Student: The target is a nucleotidyltransferase domain-containing protein from Fodinibius, and the site is a mostly helical surface with a few strand residues. The target sequence, possibly one domain of the protein, is: MKTGTKKEIQKVLRDFFSDKEQVIFVYLFGSIVDKKVFRDIDVAVYMKDIPDIISQGKLQAQLDNLLDKNVDLVLLNRLPTKNPAFAYEIMTKGELLQNKDQSIHTKYKSRVFSYYFDTAYLREQFEDAFKMRMKTQKFGERNYG

The starting minibinder, 92 residues long, is: DDDARRVSEDFLALIRRNPTARRVNLLWRKVVFDAVAAAEDGGDGDGLTPDSAFKAFLSNPEGARAWAKLDPESRKTLKPHFEAYLAFLQSP

In silico complex, binder last:
């Protein structure tokens, strides 16, 4: 299906996911949310049961055939433990496209917040050590936070 | 956002150095999560406000005792994070 506008893409994706019983909630993120011009569609999904790699690949292929743009599928289920900063970014800067279960959604957000701040404690310690090493070795400082 | 970054840095510094602050943060998250979940199950359309969330937290005796043990500066550092958690939990 050819789609040119964010609203058209949102509708197509909502319709696609609405009859997927395994999909509980869906976020859009990345350039489709952040920019006026975008090439790729970043979609994050939370599923009732965590799919195996083959099932996830089939879902990815269905999405690729649904739109005339590249669709990058991210599975949210394990993301808070695997990459808490990325999960937090999706929840704070992403756009909730569909939500079929508020209780599951609320539990997920609590988990994202907790894992993000639990690991931020350790990340801060490593970042401080890295900055001290760079000063001692007189490397150029990367300047944007 | 400079304010959000500064609040996060102050929070992380406090959590690193202060075991009581770590305990208060965990108790806050548990009490507020339970209150939000209960409101959702009860069919209330409205979420918690920062004031009602603090009331719920302080109604828990363990929460009240842990909060009372904190110095005033630690309390000021934690409050913005507590409000951020509540807002995050209730956002779309």
């Amino acid at each position: 299906m050819k789609t040119g506008t964010k609203k058209e893409i949102q509708k197509v994706l909502r319709d696609f996911f609405s009859d997927k019983e395994q999909v509980i909630f869906v976020y859009l993120f990345g350039s489709i949310v952040d920019k006026k011009v975008f090439r790729d569609i970043d979609v994050a999904v939370y599923m009732k049961d965590i799919p195996d790699i083959i099932s996830q690949g089939k879902l990815q292929a269905q999405l690729d055939n649904l739109l005339d743009k590249n669709v990058d599928l991210v599975l949210l289920n394990r993301l808070p433990t695997k990459n808490p900063a990325f999960a937090y970014e999706i929840m704070t800067k992403g756009e909730l496209l569909q939500n079929k279960d508020q209780s599951i959604h609320t539990k997920y957000k609590s988990r994202v917040f907790s894992y993000y701040f639990d690991t931020a404690y350790l990340r801060e310690q490593f970042e401080d050590a890295f900055k001290m090493r760079m000063k001692t070795q007189k490397f150029g400082e990367r300047n944007y936070g | 956002d400079d304010d959000a970054r500064r609040v996060s840095e102050d929070f992380l510094a406090l959590i690193r150095r202060n075991p009581t602050a770590r305990r208060v943060n965990l108790l806050w998250r548990k009490v507020v999560f339970d209150a939000v979940a209960a409101a959702e199950d009860g069919g209330d359309g409205d979420g918690l406000t920062p004031d009602s969330a603090f009331k719920a937290f302080l109604s828990n005796p363990e929460g009240a005792r842990a909060w009372a043990k904190l110095d005033p500066e630690s309390r000021k550092t934690l409050k913005p994070h507590f409000e951020a958690y509540l807002a995050f939990l209730q956002s779309p």

How are its variants compared?

Tutor: Each is built on the current lead, the best design so far, and judged against it. Structures and outcomes alike are computed, with nothing measured in a lab. Mutations are always in the binder.

Student: What do F11→A, R16→F, R29→N and F88→L do?

Tutor: Binder F11 touches target F117, R16 touches target Y121, and R29 meets target F113 and S114. Binder F88 nestles among target Y88, M91, T92, K109, V112 and F113. Predicted affinity falls sharply, and the binder cannot be placed reliably. Lost aromatic packing may contribute, but no mutation is isolated.

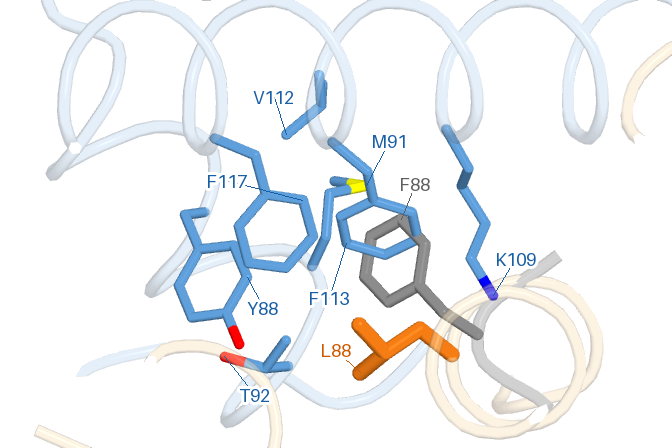
F88→L beside target Y88, M91, V112 and F113, with the old side chain gray, the new one orange and target residues blue. Only one of the repeated predictions is pictured each time, with dashes for its possible hydrogen bonds; some don't hold up in repeat predictions, and the text doesn't count them.

Student: What about F33→W with F88→N?

Tutor: Binder F33, in helix 2, lies against target T106, K107 and S110, while F88 fills its pocket from helix 5. Predicted binding is much weaker, with no dependable placement. Small, polar asparagine probably suits that largely nonpolar pocket poorly, though tryptophan's bulk could also matter.

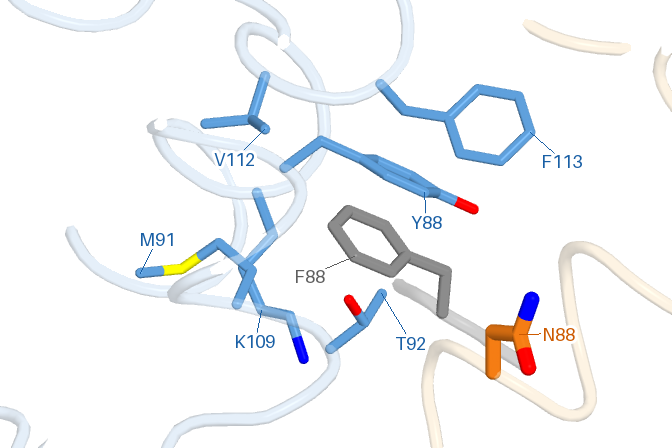
F88→N, overlaid on the earlier design's pose, near target Y88, M91 and F113.

Student: And H81→N alone?

Tutor: Binder H81, in helix 5, rests on target F117. Predicted affinity rises, making this the current lead. N81 touches target F113 instead, and binder L12 picks up target F117. The smaller side chain may let the helices settle differently around these rings.

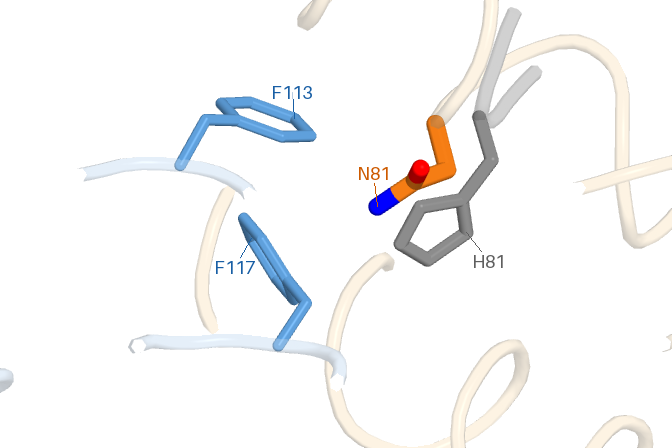
H81→N with target F113 and F117.

Student: How do L12→M, R22→H, V36→T and A84→I fare?

Tutor: Binder L12 touches target F117 and A120, R22 hydrogen-bonds to target Y121, V36 grazes target T106, and A84 meets target F113. The design ranks lower. M12 shifts to target D118 and Y121, while the others keep their partners. Leucine may fit its nonpolar patch better, but any of the mutations could be responsible.

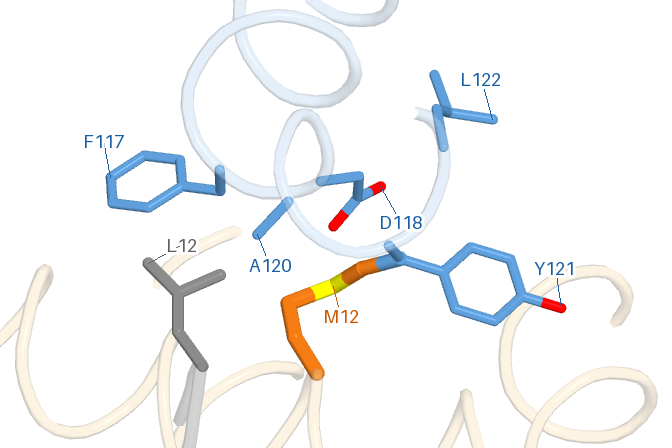
L12→M among target F117, D118, A120 and Y121.

Student: What happens with A37→Q?

Tutor: Binder A37, in helix 2, has no consistent target contact. Predicted affinity decreases. Q37 hydrogen-bonds to target S103, but binder L12 loses target F117. In this setting, the new bond may not repay the packing lost elsewhere.

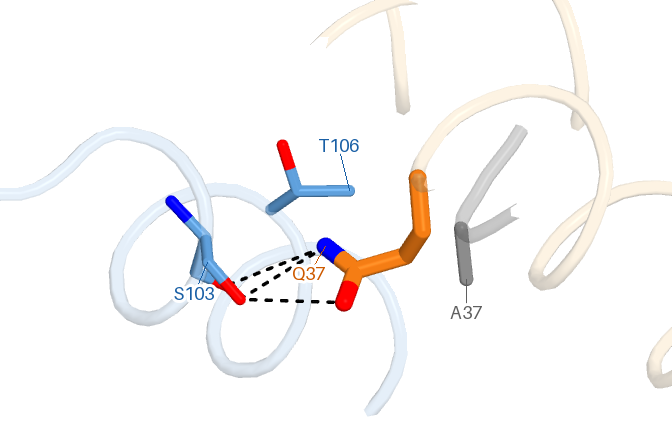
A37→Q near target S103 and T106.

Student: And L12→F with Y85→W?

Tutor: Binder L12 sits on target F117 and A120, while Y85 hydrogen-bonds to target S110 and leans on target F113. This comes out far behind in the prediction, with no clear binding arrangement. Both replacements are larger, so crowding is plausible.

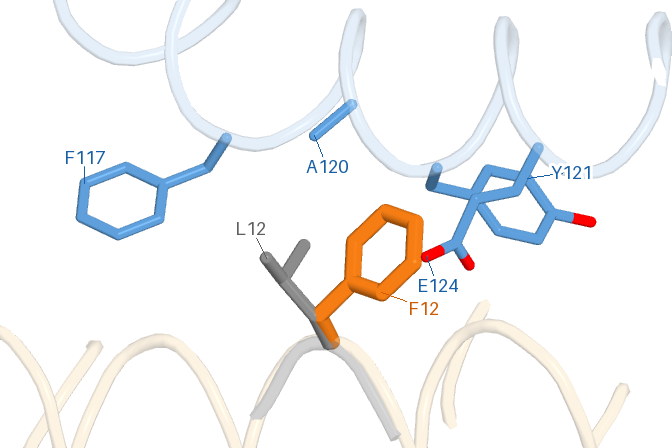
L12→F, overlaid on the earlier design's pose, near target F117, A120 and Y121.

Student: What does R29→F do alone?

Tutor: Binder R29, in helix 2, lies against target F113 and forms a salt bridge with target D118. Predicted affinity decreases greatly, and the binder's position becomes uncertain. Phenylalanine offers packing but cannot pair with an acid, which suggests that arginine's charged tip matters.

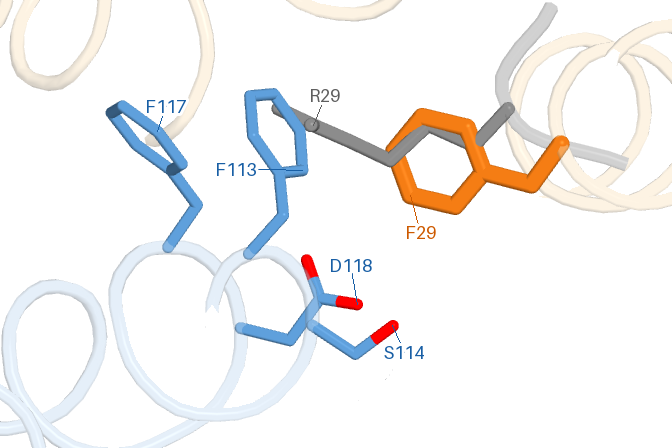
R29→F beside target F113, S114, F117 and D118.

Student: How about D1→Q, F11→W, R16→T and E40→M?

Tutor: Binder D1 has no stable partner, F11 touches target F117, R16 meets target Y121 and D128, and E40 hydrogen-bonds to target Q102 and T106. Predicted binding is weaker. W11 keeps its contact, but T16 loses the salt bridge to target D128 and M40 loses the hydrogen bonds. Those polar losses may explain the result.

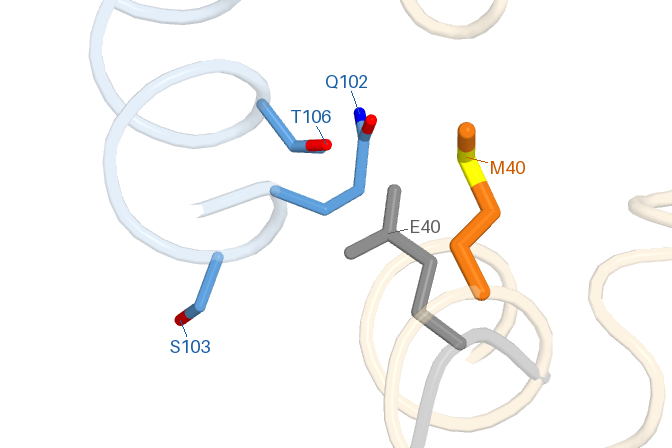
E40→M near target Q102, S103 and T106.

Student: And R16→H with P92→E?

Tutor: Binder R16 engages target Y121 and D128. The terminal P92 touches target L96 and makes a backbone hydrogen bond to target Y27. The design ranks lower. E92 keeps those contacts, but H16 disengages and binder F88 loses its backbone bond to target K109. Either mutation could be loosening the fit.

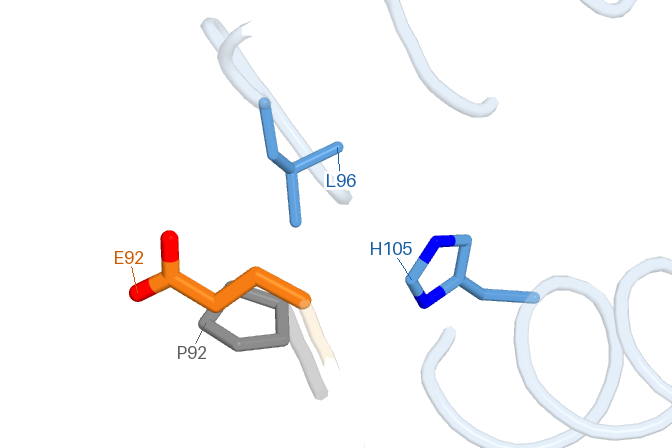
P92→E beside target L96 and H105.

Student: What comes of S8→E, F11→Y, N81→H and A84→L?

Tutor: Binder S8 and F11, in helix 1, touch target F117, while N81 and A84 touch target F113. Predicted affinity increases, and this becomes the current lead. E8 adds a hydrogen bond to target Y116, Y11 and L84 keep their partners, and the restored H81 spans target F113 and F117. Fuller coverage of these rings may help. Asparagine won earlier at position 81, so histidine's value may depend on its neighbors, or the other mutations may outweigh its cost.

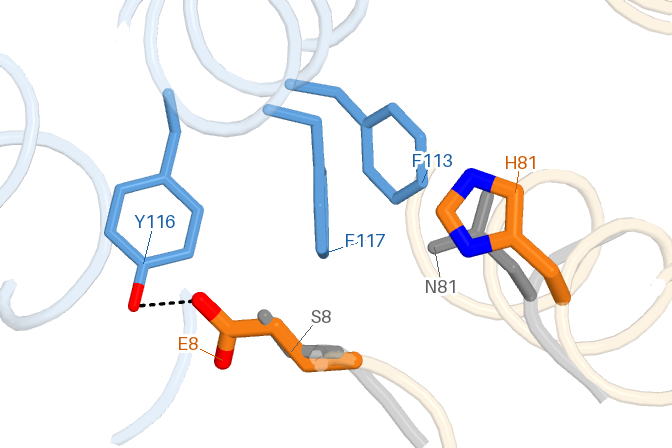
N81→H and S8→E with target F113, Y116 and F117.

Student: What about I15→V, R22→W and E73→A?

Tutor: Binder I15 and R22 contact target Y121, and E73 has no regular partner. Predicted affinity is essentially unchanged, so the current lead stays. V15 keeps its contact, W22 hydrogen-bonds to target D118, and binder E8 moves its hydrogen bond from target Y116 to target Y88. These exchanges may roughly cancel.

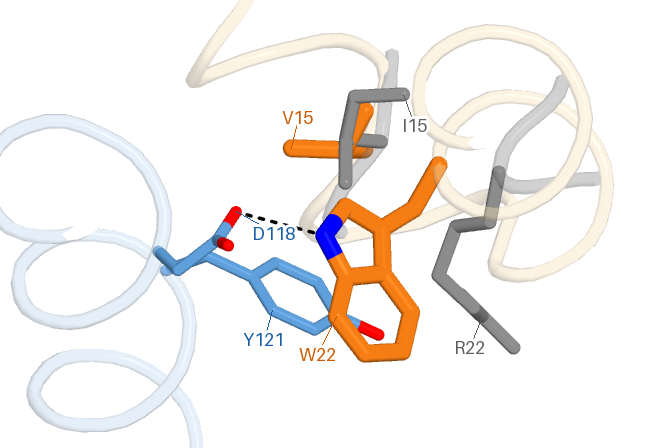
R22→W and I15→V near target D118 and Y121.

Student: And E8→A, F33→L and D51→E?

Tutor: Binder E8 meets target Y116 and F117, F33 covers target T106, K107 and S110, and D51 makes no lasting contact. Predicted affinity falls. A8 loses target Y116, and L33 retains only target S110. Either trimmed contact could account for it.

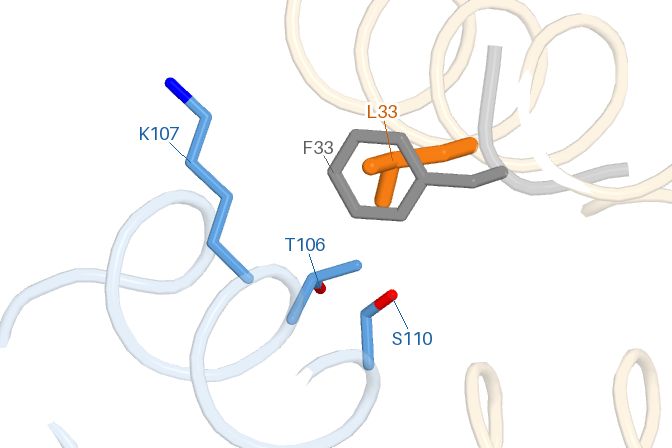
F33→L beside target T106, K107 and S110.

Student: What do E9→R and A64→G do?

Tutor: Neither binder E9, in helix 1, nor A64, in helix 4, consistently touches the target. The design comes out ahead in the prediction and becomes the current lead. The new residues make no steady contact either, and the binder loses its hydrogen bond to target Y116 and some packing against target Y121. The contacts do not explain this gain.

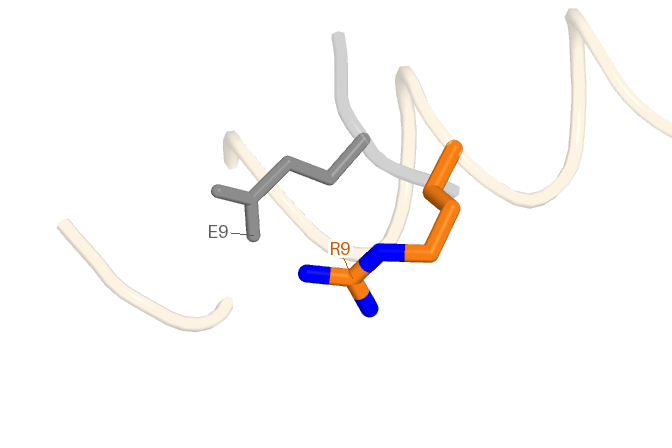
E9→R, with no target residue close enough to draw.

Student: How do F33→H, E40→R, L89→Y and P92→A fare?

Tutor: Binder F33, E40 and L89 line the target helix from Q102 to S110, while P92 meets target Y27, L96 and K109. Predicted binding is far weaker. The binder adopts another pose, with the new residues near target Q62, D64, N65 and K69. Changing so many contacts together probably undermines the original fit.

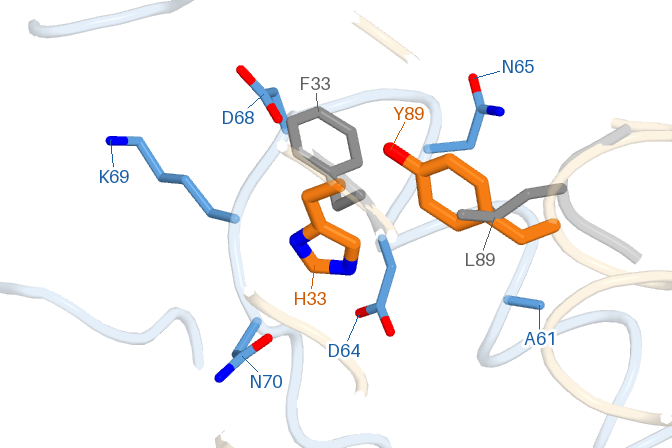
F33→H and L89→Y near target D64, N65 and K69, with the earlier binder overlaid on this design's pose.

Student: And E40→M with P92→F?

Tutor: Binder E40 hydrogen-bonds to target Q102 and T106, and P92's backbone bonds to target Y27 and K109. Predicted affinity falls steeply. M40 still touches its partners and F92 rests on target L96, but all those hydrogen bonds disappear. Nonpolar contact seems a poor substitute at one or both positions.

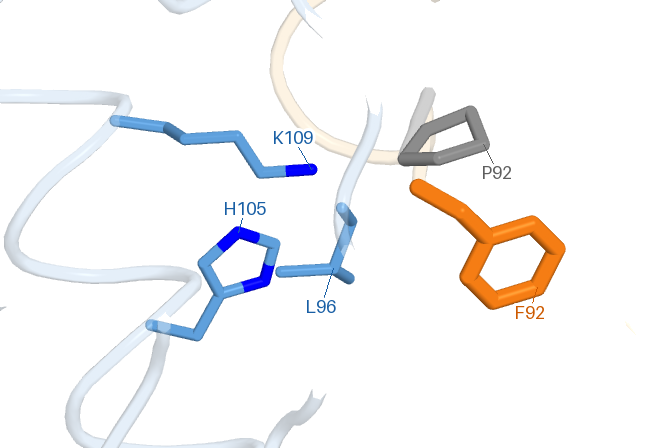
P92→F near target L96, H105 and K109.

Student: What about V36→T by itself?

Tutor: Binder V36, in helix 2, only brushes target T106. The design ranks lower. T36 remains a marginal contact, and binder E40 loses its hydrogen bond to target Q102, although contacts with target Y121 return. The added hydroxyl may disturb its polar neighbors without finding a partner.

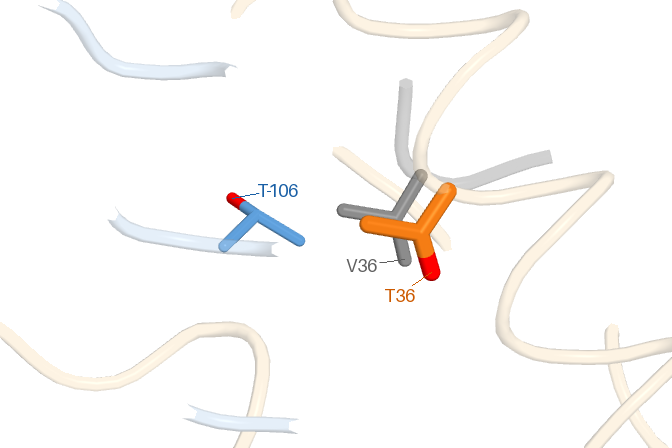
V36→T beside target T106.

Student: What happens with A37→Q and E40→Q together?

Tutor: Binder A37 lacks a steady partner, while E40 bonds to target Q102 and T106. Predicted binding is stronger, and this is now the current lead. Q37 hydrogen-bonds to the backbone and side chain of target S103, and Q40 keeps the bond to target T106. Since A37→Q alone ranked lower in an earlier background, its effect may depend on context, or E40→Q may supply the gain.

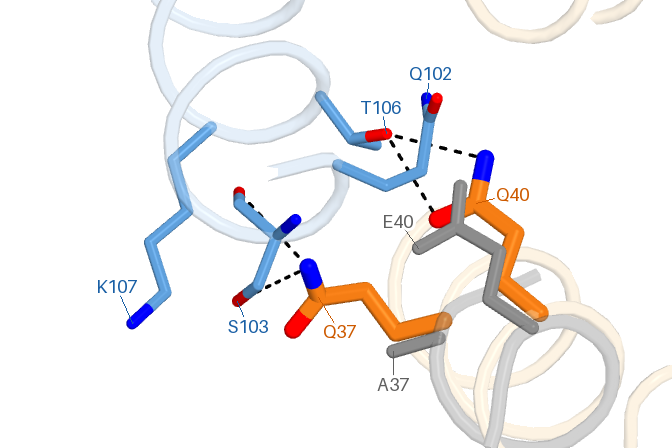
E40→Q and A37→Q with target Q102, S103, T106 and K107.

Student: And F33→L, F54→L and Y85→F?

Tutor: Binder F33 covers target T106, K107 and S110, F54 has no regular target contact, and Y85 bonds to target S110 and touches target F113. Predicted affinity rises, and the current lead takes all three mutations. L33 meets target T106 and S110, F85 lies against target S110 and F113, and binder Q37 gains target T106 and K107. Leucine may leave glutamine more room, and the tyrosine hydroxyl appears dispensable here.

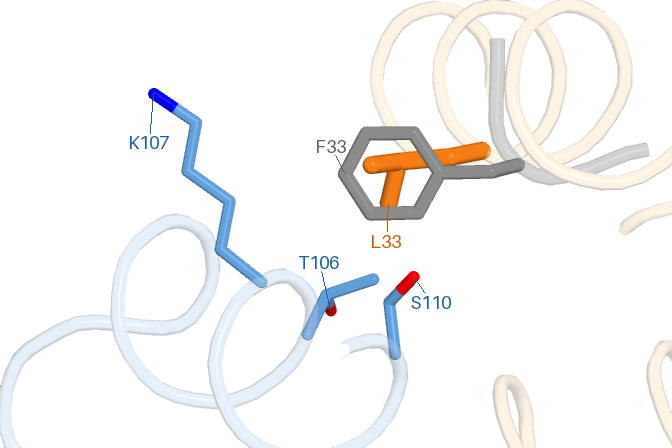
F33→L with target T106, K107 and S110.

Student: How about R29→M, V36→I, F85→H and P92→A?

Tutor: Binder R29 bonds to target S114 and D118, V36 grazes target T106, F85 touches target S110 and F113, and P92 meets target Y27, L96 and K109. The design ranks far lower. I36 stays marginal, M29 loses the salt bridge and hydrogen bond, H85 loses target S110, and A92 loses target Y27. Removing arginine is a likely contributor, given R29→F, but is not isolated here.

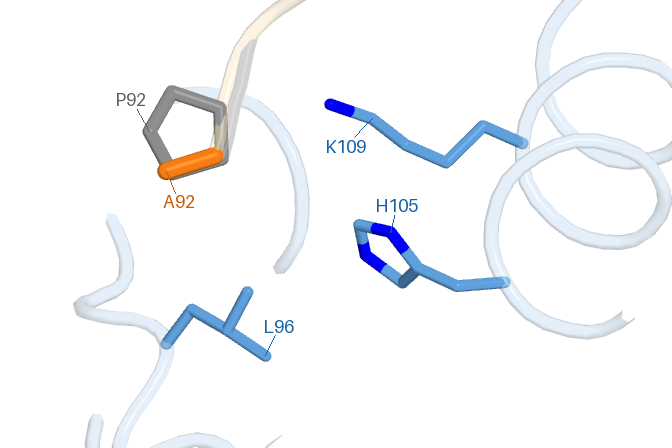
P92→A near target L96, H105 and K109.

Student: Which design is best overall?

Tutor: The one that adds F33→L, F54→L and Y85→F, with predicted binding far stronger than the start's. It also carries S8→E, E9→R, F11→Y, A37→Q, E40→Q, A64→G and A84→L, with histidine back at position 81. Its sequence is: DDDARRVERDYLALIRRNPTARRVNLLWRKVVLDAVQAAQDGGDGDGLTPDSALKAFLSNPEGGRAWAKLDPESRKTLKPHFELFLAFLQSP

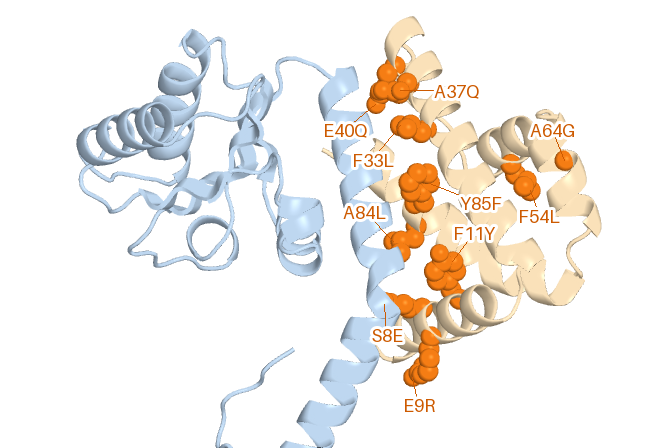
The final complex, with the target pale blue, the binder pale orange and side chains that differ from the start as orange spheres.

Student: So what does this target want from a binder?

Tutor: The predictions favor nonpolar and aromatic packing bordered by specific polar contacts. Binder F88 fills the pocket around target Y88, M91 and V112, while binder Y11, H81, L84 and F85 cover target F113 and F117. Leucines at binder positions 12, 33 and 89 extend that surface. For polar contacts, the predictions favor arginine at 29, facing target S114 and D118, and glutamines at 37 and 40 together, facing target S103 and T106. They also favor keeping proline at 92, whose backbone reaches target Y27 and K109.

They disfavor removing the charge at binder position 29 or putting threonine at 36. Designs with smaller residues at 88, bulkier ones at 12 and 85, methionine at 40 or replacements for R16 also rank lower, although those mutations come in combinations, so their individual costs remain uncertain.